# Shaping a nanobody against an ATP-grasp domain-containing protein

How do you get a specific grip on a surface with few polar side chains? This site, on an ATP-grasp domain-containing protein from Hyphomicrobiales, runs from an alanine-bearing helix through a short loop into a valine-rich strand. Its small nonpolar groups give a binder little to enclose, and much of its hydrogen-bonding capacity lies in the backbone.

Target sequence: MGGKHIWRSSPRILVEEYAEGPNYWAVIMGDEVLGIGTDDFGPPPYFVYHQWTFPDPLTDAEHQRITDASLNCLRALGLGWGPTNIEFRWTKRGPVVIEVNPRLGGAPGPELVQAACGVDALTEHIKLVIGDEWNLCRSHSQTAAARFLVADRDGILDWIDGVSRAAAIPGVVEVKLNVEPKTPIVRKGDYRDCIGYVIAASPSRALTDAILQRAVDLISWSITSFPARGEHE

Starting nanobody: QVQLQESGGGLVQAGGSLRLSCAASGSISSPYNMGWYRQAPGKLRELVAAINPDGETLYADSVKGRFTISRDNAKNTVYLQMNSLKAEDTAVYYCNAILKASLGTAQYWGQGTQVTVSS

Predicted complex (target, then binder):
Amino acid sequence: MGGKHIWRSSPRILVEEYAEGPNYWAVIMGDEVLGIGTDDFGPPPYFVYHQWTFPDPLTDAEHQRITDASLNCLRALGLGWGPTNIEFRWTKRGPVVIEVNPRLGGAPGPELVQAACGVDALTEHIKLVIGDEWNLCRSHSQTAAARFLVADRDGILDWIDGVSRAAAIPGVVEVKLNVEPKTPIVRKGDYRDCIGYVIAASPSRALTDAILQRAVDLISWSITSFPARGEHE
Amino acid sequence: QVQLQESGGGLVQAGGSLRLSCAASGSISSPYNMGWYRQAPGKLRELVAAINPDGETLYADSVKGRFTISRDNAKNTVYLQMNSLKAEDTAVYYCNAILKASLGTAQYWGQGTQVTVSS
């Protein structure tokens, strides 16, 4: 029962959390907040929408509140060297820390940071670790977003189609598949359920969202449910 | 093994024109998207233009009507015709290409070519 509950969330649990305030993720290197992204699950009852956006258009006041909360967390935990990823839920009383990870966030977090602002956080982290000089100078000013291809059932991924056409939409910068056709998918009820993702970037949030929607509308797949016990024999 | 080679940068007077080109080599497949970004001194890198194999384009507002992106699919080469150049167009211009990979796509960047517009 103990710690295993964290790893066994169901789709219903995700829906309930989704109905609460917005989720945010802060990218921190040393004691500097590079930027703040959003983790958005879209409207019910079709819980197949999942998108990260970086940076999110926060007001200056909102940005400062998350920055202050982030720095307080670093101080309280004795962090402030190297990369930290902090996840927040924005409540009526303000941002509440969900998780602090003293590492770079997982894919596609670093890819979004690089697409949006030109900082290669992975390379700068490597420089930090080996004692080289590192730098957080931004070189891009864009809105980048990743739309996840969320599996709708357990089973064998038969095929996925439309990747080439989606990748050819101007503004799409990556289509990533996490699984190959003919492989099993067993959903765990969390972010690990994605088949892959599409990343787009452009000068504005609205244009990036439109590019992503057009791209994902071209992508489709088929999952055949696992056979009942003994059907293969 | 994929390399992007830019050319055509240089010094030009305001109001003048330049044509940039970028060839993708070492690739077996044709790029899905090719495009150009630029980074001015003290500024962040920004999208300039992108084009797909069917000729569909995307332009930054700052260059619409002055710049034209095109590509030669047979040569895996993208071009940027820059007309009516202004001082604010001074930047390093980077070629970008999106190629097929085993699990989706891969993104490649050139080393950049300097464009300097004298007032």

All structures and binding outcomes here came from computational prediction, not from measurement. Residues are numbered sequentially along each chain, without an antibody numbering scheme.

The starting nanobody was the first lead. Its CDR1 and CDR2 covered the target's helix and loop around A168 and P170, while CDR3 paired with the strand at V175 and L177. Each round was built on the current lead and compared with it.

## Round 1: I98V

The binder's I98, in CDR3, rested against target V173. Shortening it to valine was expected to hurt badly. V98 only grazed target V172 and V173, and binder T105 lost its packing against target V175. The missing carbon probably left the side chain short of the strand.

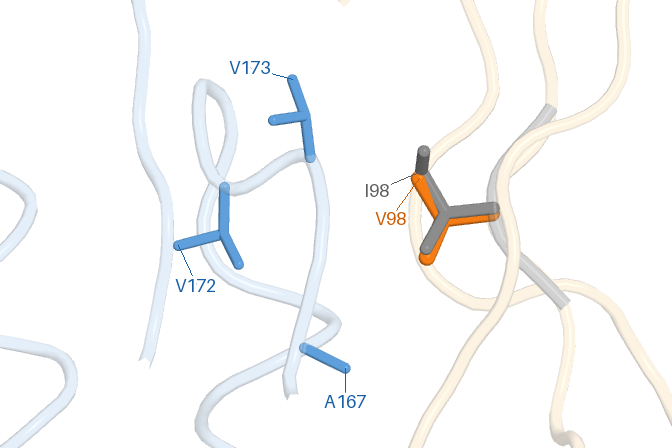
I98V beside target A167, V172 and V173, with the old side chain gray, the new one orange and target residues blue, as in all close-ups. The close-ups each come from a single predicted structure, whose polar contacts are dashed; the description keeps to bonds found in a majority of the models.

## Round 2: I98L

Leucine kept the size of the isoleucine touching target V173 but moved its branch outward. This variant was expected to be a much weaker binder, and it could not be placed reliably. Shape seemed to matter here as well as hydrophobic volume.

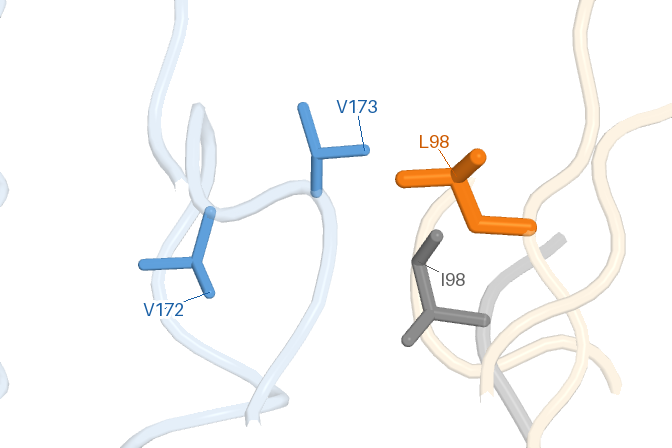
I98L with target V172 and V173.

## Round 3: N52Y

In CDR2, binder N52 lay against target A168 and hydrogen-bonded to its backbone. Tyrosine was expected to do considerable harm. No dependable binding mode emerged; plausibly the ring could neither fit the space nor reproduce the amide's short-range bond.

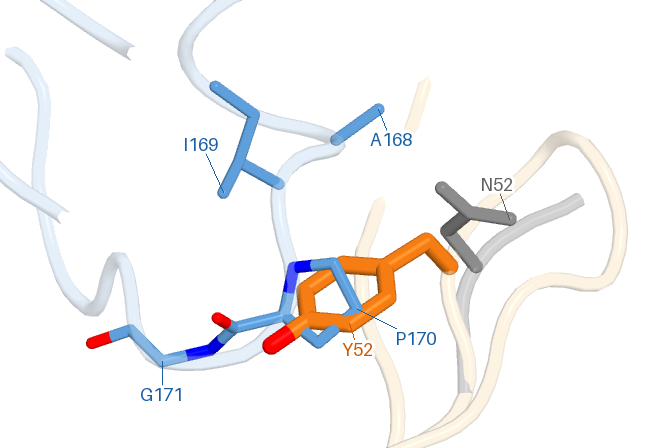
N52Y laid onto the earlier pose, near target A168, I169, P170 and G171.

## Round 4: Y32K

The binder's Y32, in CDR1, hydrogen-bonded to target S164 and covered S164, A167 and A168. With lysine, a far weaker binder was expected, and its position was uncertain. In this setting, a flexible chain may have been a poor substitute for the ring on the helix.

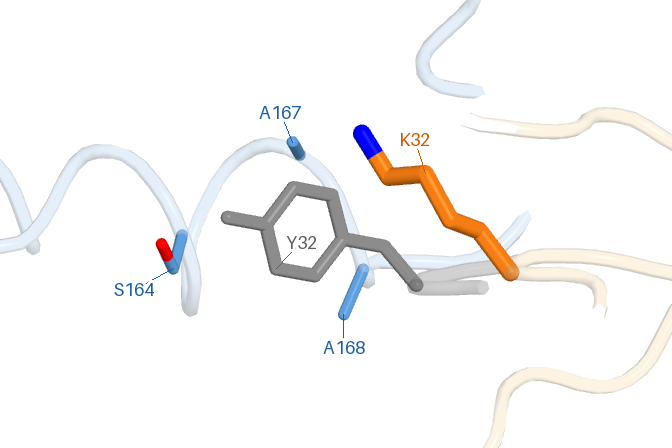
Y32K with target S164, A167 and A168.

## Round 5: I98T

Threonine put a hydroxyl into the binder's nonpolar contact with target V173. The replacement was expected to hurt. The nanobody adopted a different pose, with T98 against target W159, suggesting that a smaller, more polar residue could not hold the original arrangement.

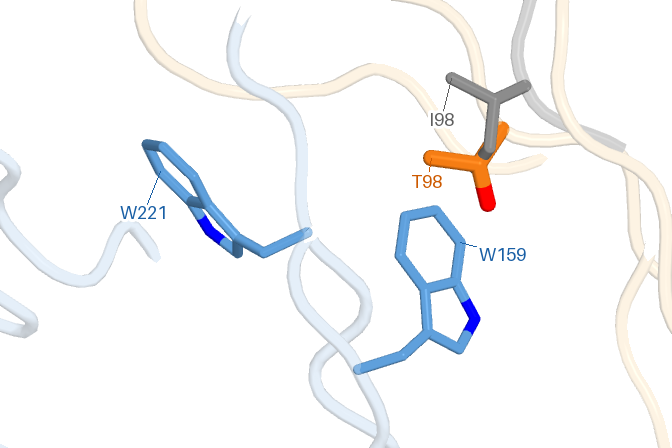
I98T with the old binder laid onto the new pose, showing target W159 and W221.

## Round 6: Y32F

Phenylalanine kept the binder ring that covered the target helix but removed the hydroxyl that bonded to S164. It was expected to weaken binding sharply and gave no trustworthy pose. Together with round 4, this suggested that the starting design relied on both ring and polar tip.

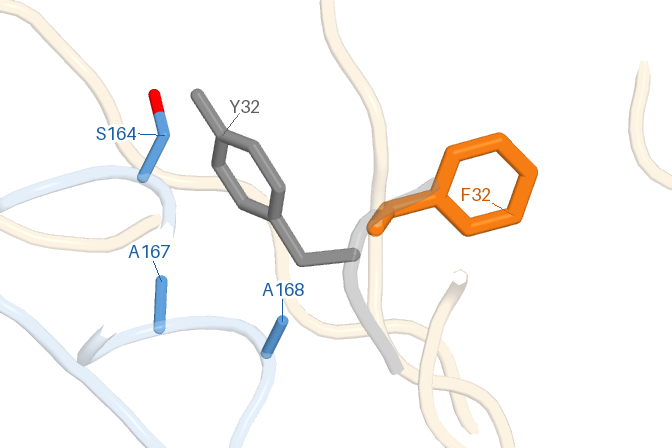
Y32F laid onto the earlier pose, beside target S164, A167 and A168.

## Round 7: A50L/N52Y/E56N

In the binder's CDR2, A50 brushed target P170, N52 bonded to the A168 backbone, and E56 touched P170 while forming a salt bridge with R214. The combination was expected to hurt severely, and the complex was poorly defined. Losing the charge pair could have contributed, but N52Y had been very damaging alone, so the other replacements could not be judged.

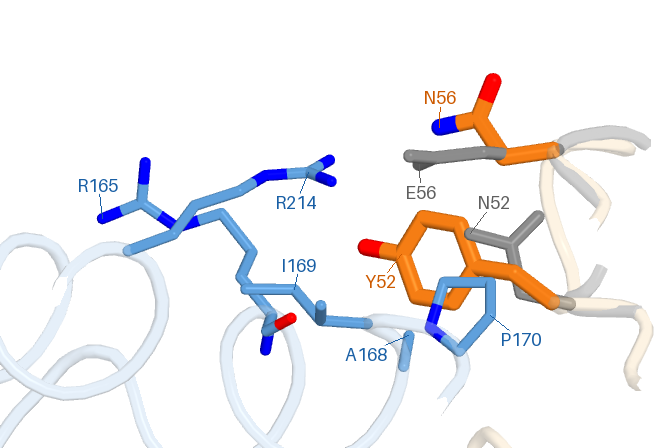
N52Y and E56N laid onto the earlier pose, with target R165, A168, I169, P170 and R214.

## Round 8: P53T

Binder P53 made only glancing contact with target A168. The threonine variant was expected to be a much weaker binder, with no settled placement. Contacts did not explain this; proline may have held CDR2 in shape for neighboring N52.

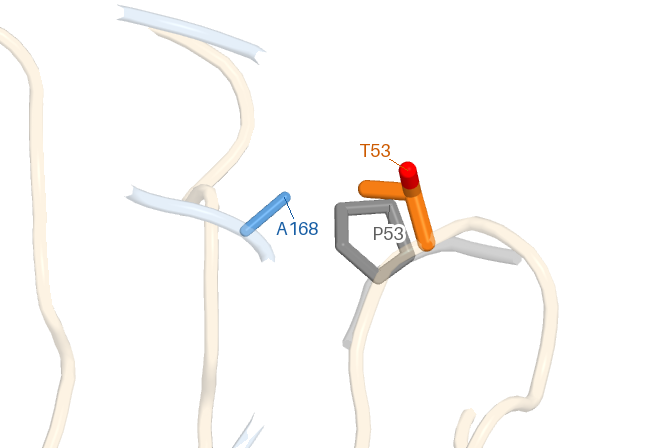
P53T next to target A168.

## Round 9: N33D/I98E/T105S

Binder N33 touched target A168 and bonded to the backbone at A167 and I169. I98 met target V173, while T105 lay against V175 and bonded to its backbone. Together, the replacements were expected to hurt greatly, leaving the pose unresolved. Aspartate lacks the amide's donor hydrogens, glutamate brought charge to a nonpolar contact, and serine dropped a methyl group; any of these could have mattered.

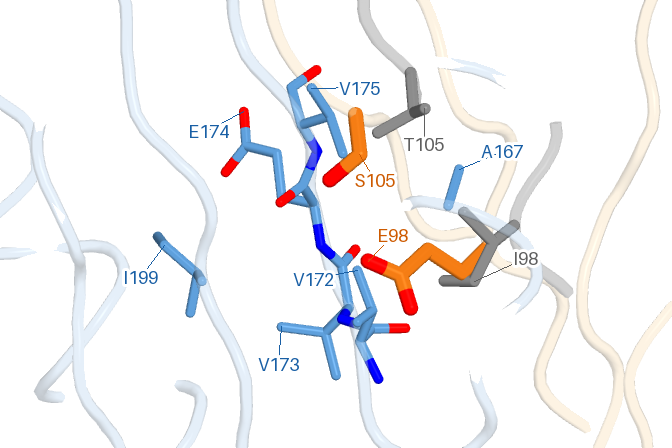
T105S and I98E laid onto the earlier pose, with target A167, V172, V173, E174, V175 and I199.

## Round 10: N33Q

Glutamine lengthened the binder amide that touched target A168 and bonded to the A167 and I169 backbone. This was expected to help, and the variant became the current lead.

Q33 kept those interactions, added a hydrogen bond to the target's V172 backbone and contacted P170. The extra methylene apparently let the amide reach further into the loop, where backbone groups offered polar partners despite the nonpolar side chains. Elsewhere, binder Q107 came against target V173, while Y32 lost its bond to S164 and its contact with A168.

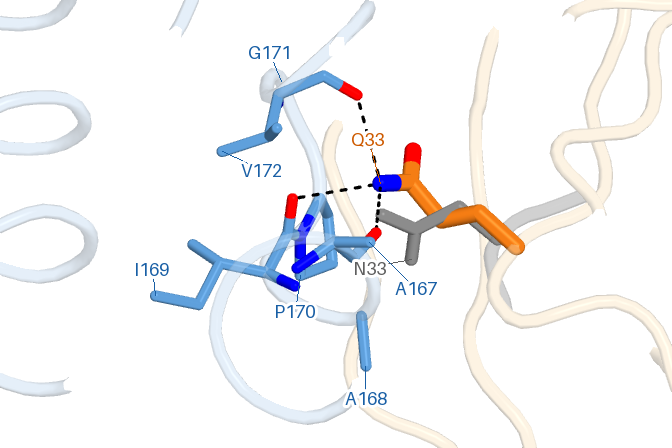
N33Q among target A167, A168, I169, P170, G171 and V172.

## Round 11: Y32K/L99Y/S102D

In the current lead, Y32 rested on target S164 and A167, while CDR3 residues L99 and S102 had no persistent target contact. The variant was expected to bind about equally well, so the lead stayed.

The pose shifted, and K32 bonded to the target backbone at A167 and V172, while Y99 and D102 made no steady contact. Binder framework residues Y37 and L44 gained contacts with target Q142 and S141, respectively. However, Q33 lost its bonds to A167 and I169 and its contact with P170, so gains and losses may have canceled.

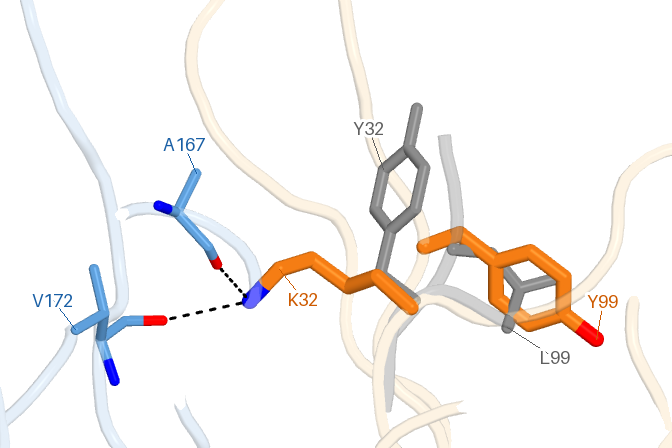
Y32K and L99Y with the old binder laid onto the new pose, showing target A167 and V172.

## Round 12: N52T/T57Y/I98F

Binder N52 bonded to the target's A168 backbone, T57 skimmed P170, and I98 contacted V173. A far weaker binder was expected from this set, and no convincing complex formed in the prediction. Threonine may have been too short and phenylalanine too bulky, though their effects could not be separated from that of T57Y.

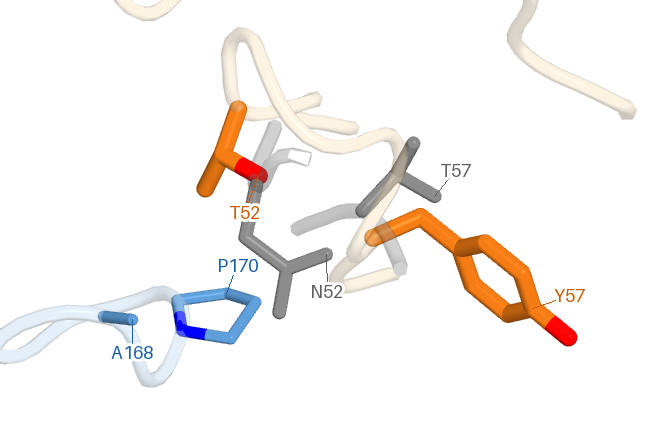
N52T and T57Y near target A168 and P170.

## Round 13: L58R

The binder's L58, in CDR2, sat against target P170. Arginine was expected to hurt substantially, and the docking became uncertain. A long, charged side chain probably suited the nonpolar proline ring poorly.

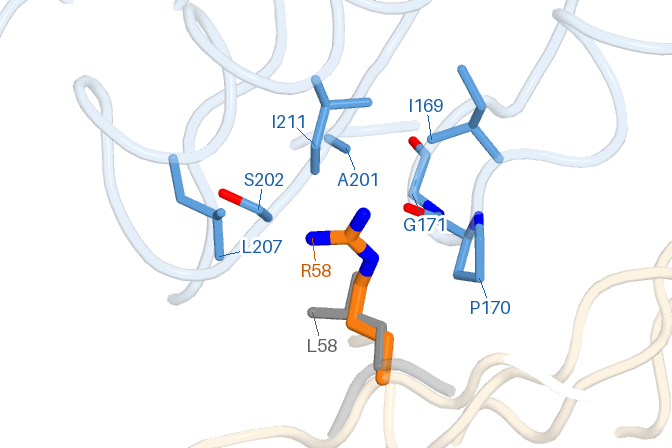
L58R laid onto the earlier pose, with target I169, P170, G171, A201, S202, L207 and I211.

## Round 14: I28T/Y32K/K100L

Binder I28 in CDR1 and K100 in CDR3 had no lasting target contact, while Y32 touched target S164 and A167. This combination was expected to be a stronger binder and became the current lead.

L100 settled against target V163 and S164, extending nonpolar coverage of the helix. K32 hydrogen-bonded to S164 and lay along A167 and A168. T28 made no steady contact, and binder Q107 lost its packing against V173. No replacement could be credited individually. Y32K had now appeared in harmful, neutral and helpful variants, so its value probably depended on its neighbors, including Q33.

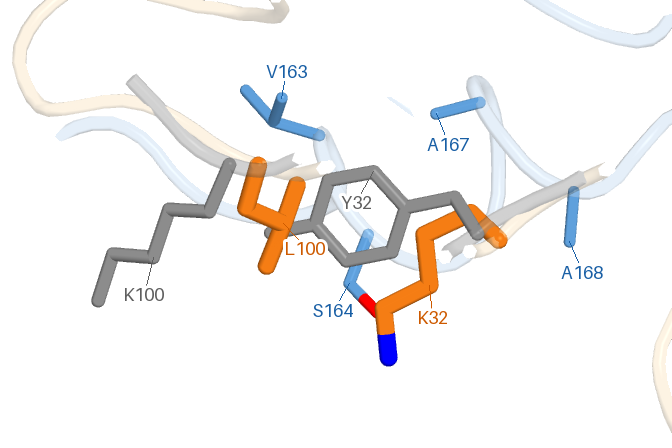
Y32K and K100L against target V163, S164, A167 and A168.

## What this target wants

The best design carried I28T/Y32K/N33Q/K100L. It had a confidently modelled interface and was expected to be a much stronger binder than the start.

Final nanobody: QVQLQESGGGLVQAGGSLRLSCAASGSTSSPKQMGWYRQAPGKLRELVAAINPDGETLYADSVKGRFTISRDNAKNTVYLQMNSLKAEDTAVYYCNAILLASLGTAQYWGQGTQVTVSS

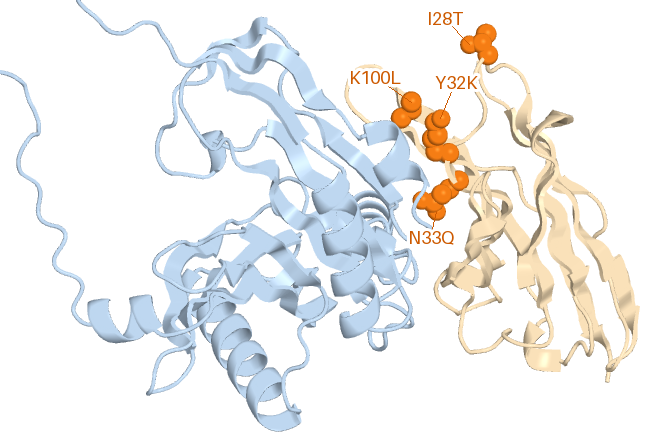
The final complex, with the target pale blue, the binder pale orange and side chains that differ from the start as orange spheres.

The predictions favored amides that reached the target's backbone: binder Q33 at A167, I169, G171 and V172, and N52 at A168. Around target P170, they favored keeping nonpolar L58, with acidic E56 paired to R214, although that salt bridge was never tested alone.

On the strand, the preferred partner for target V173 was binder I98, while L103 and T105 paired backbone to backbone with target L177 and V175. On the helix, the favored combination offered a hydrogen-bonding tip at binder position 32 and a leucine at 100.

The predictions argued against shrinking or reshaping I98, putting tyrosine at 52 or arginine at 58, and swapping P53 for threonine despite its slight contact. They also disfavored replacing Y32 on its own in the starting background; lysine there belonged with the combination in which it was favored.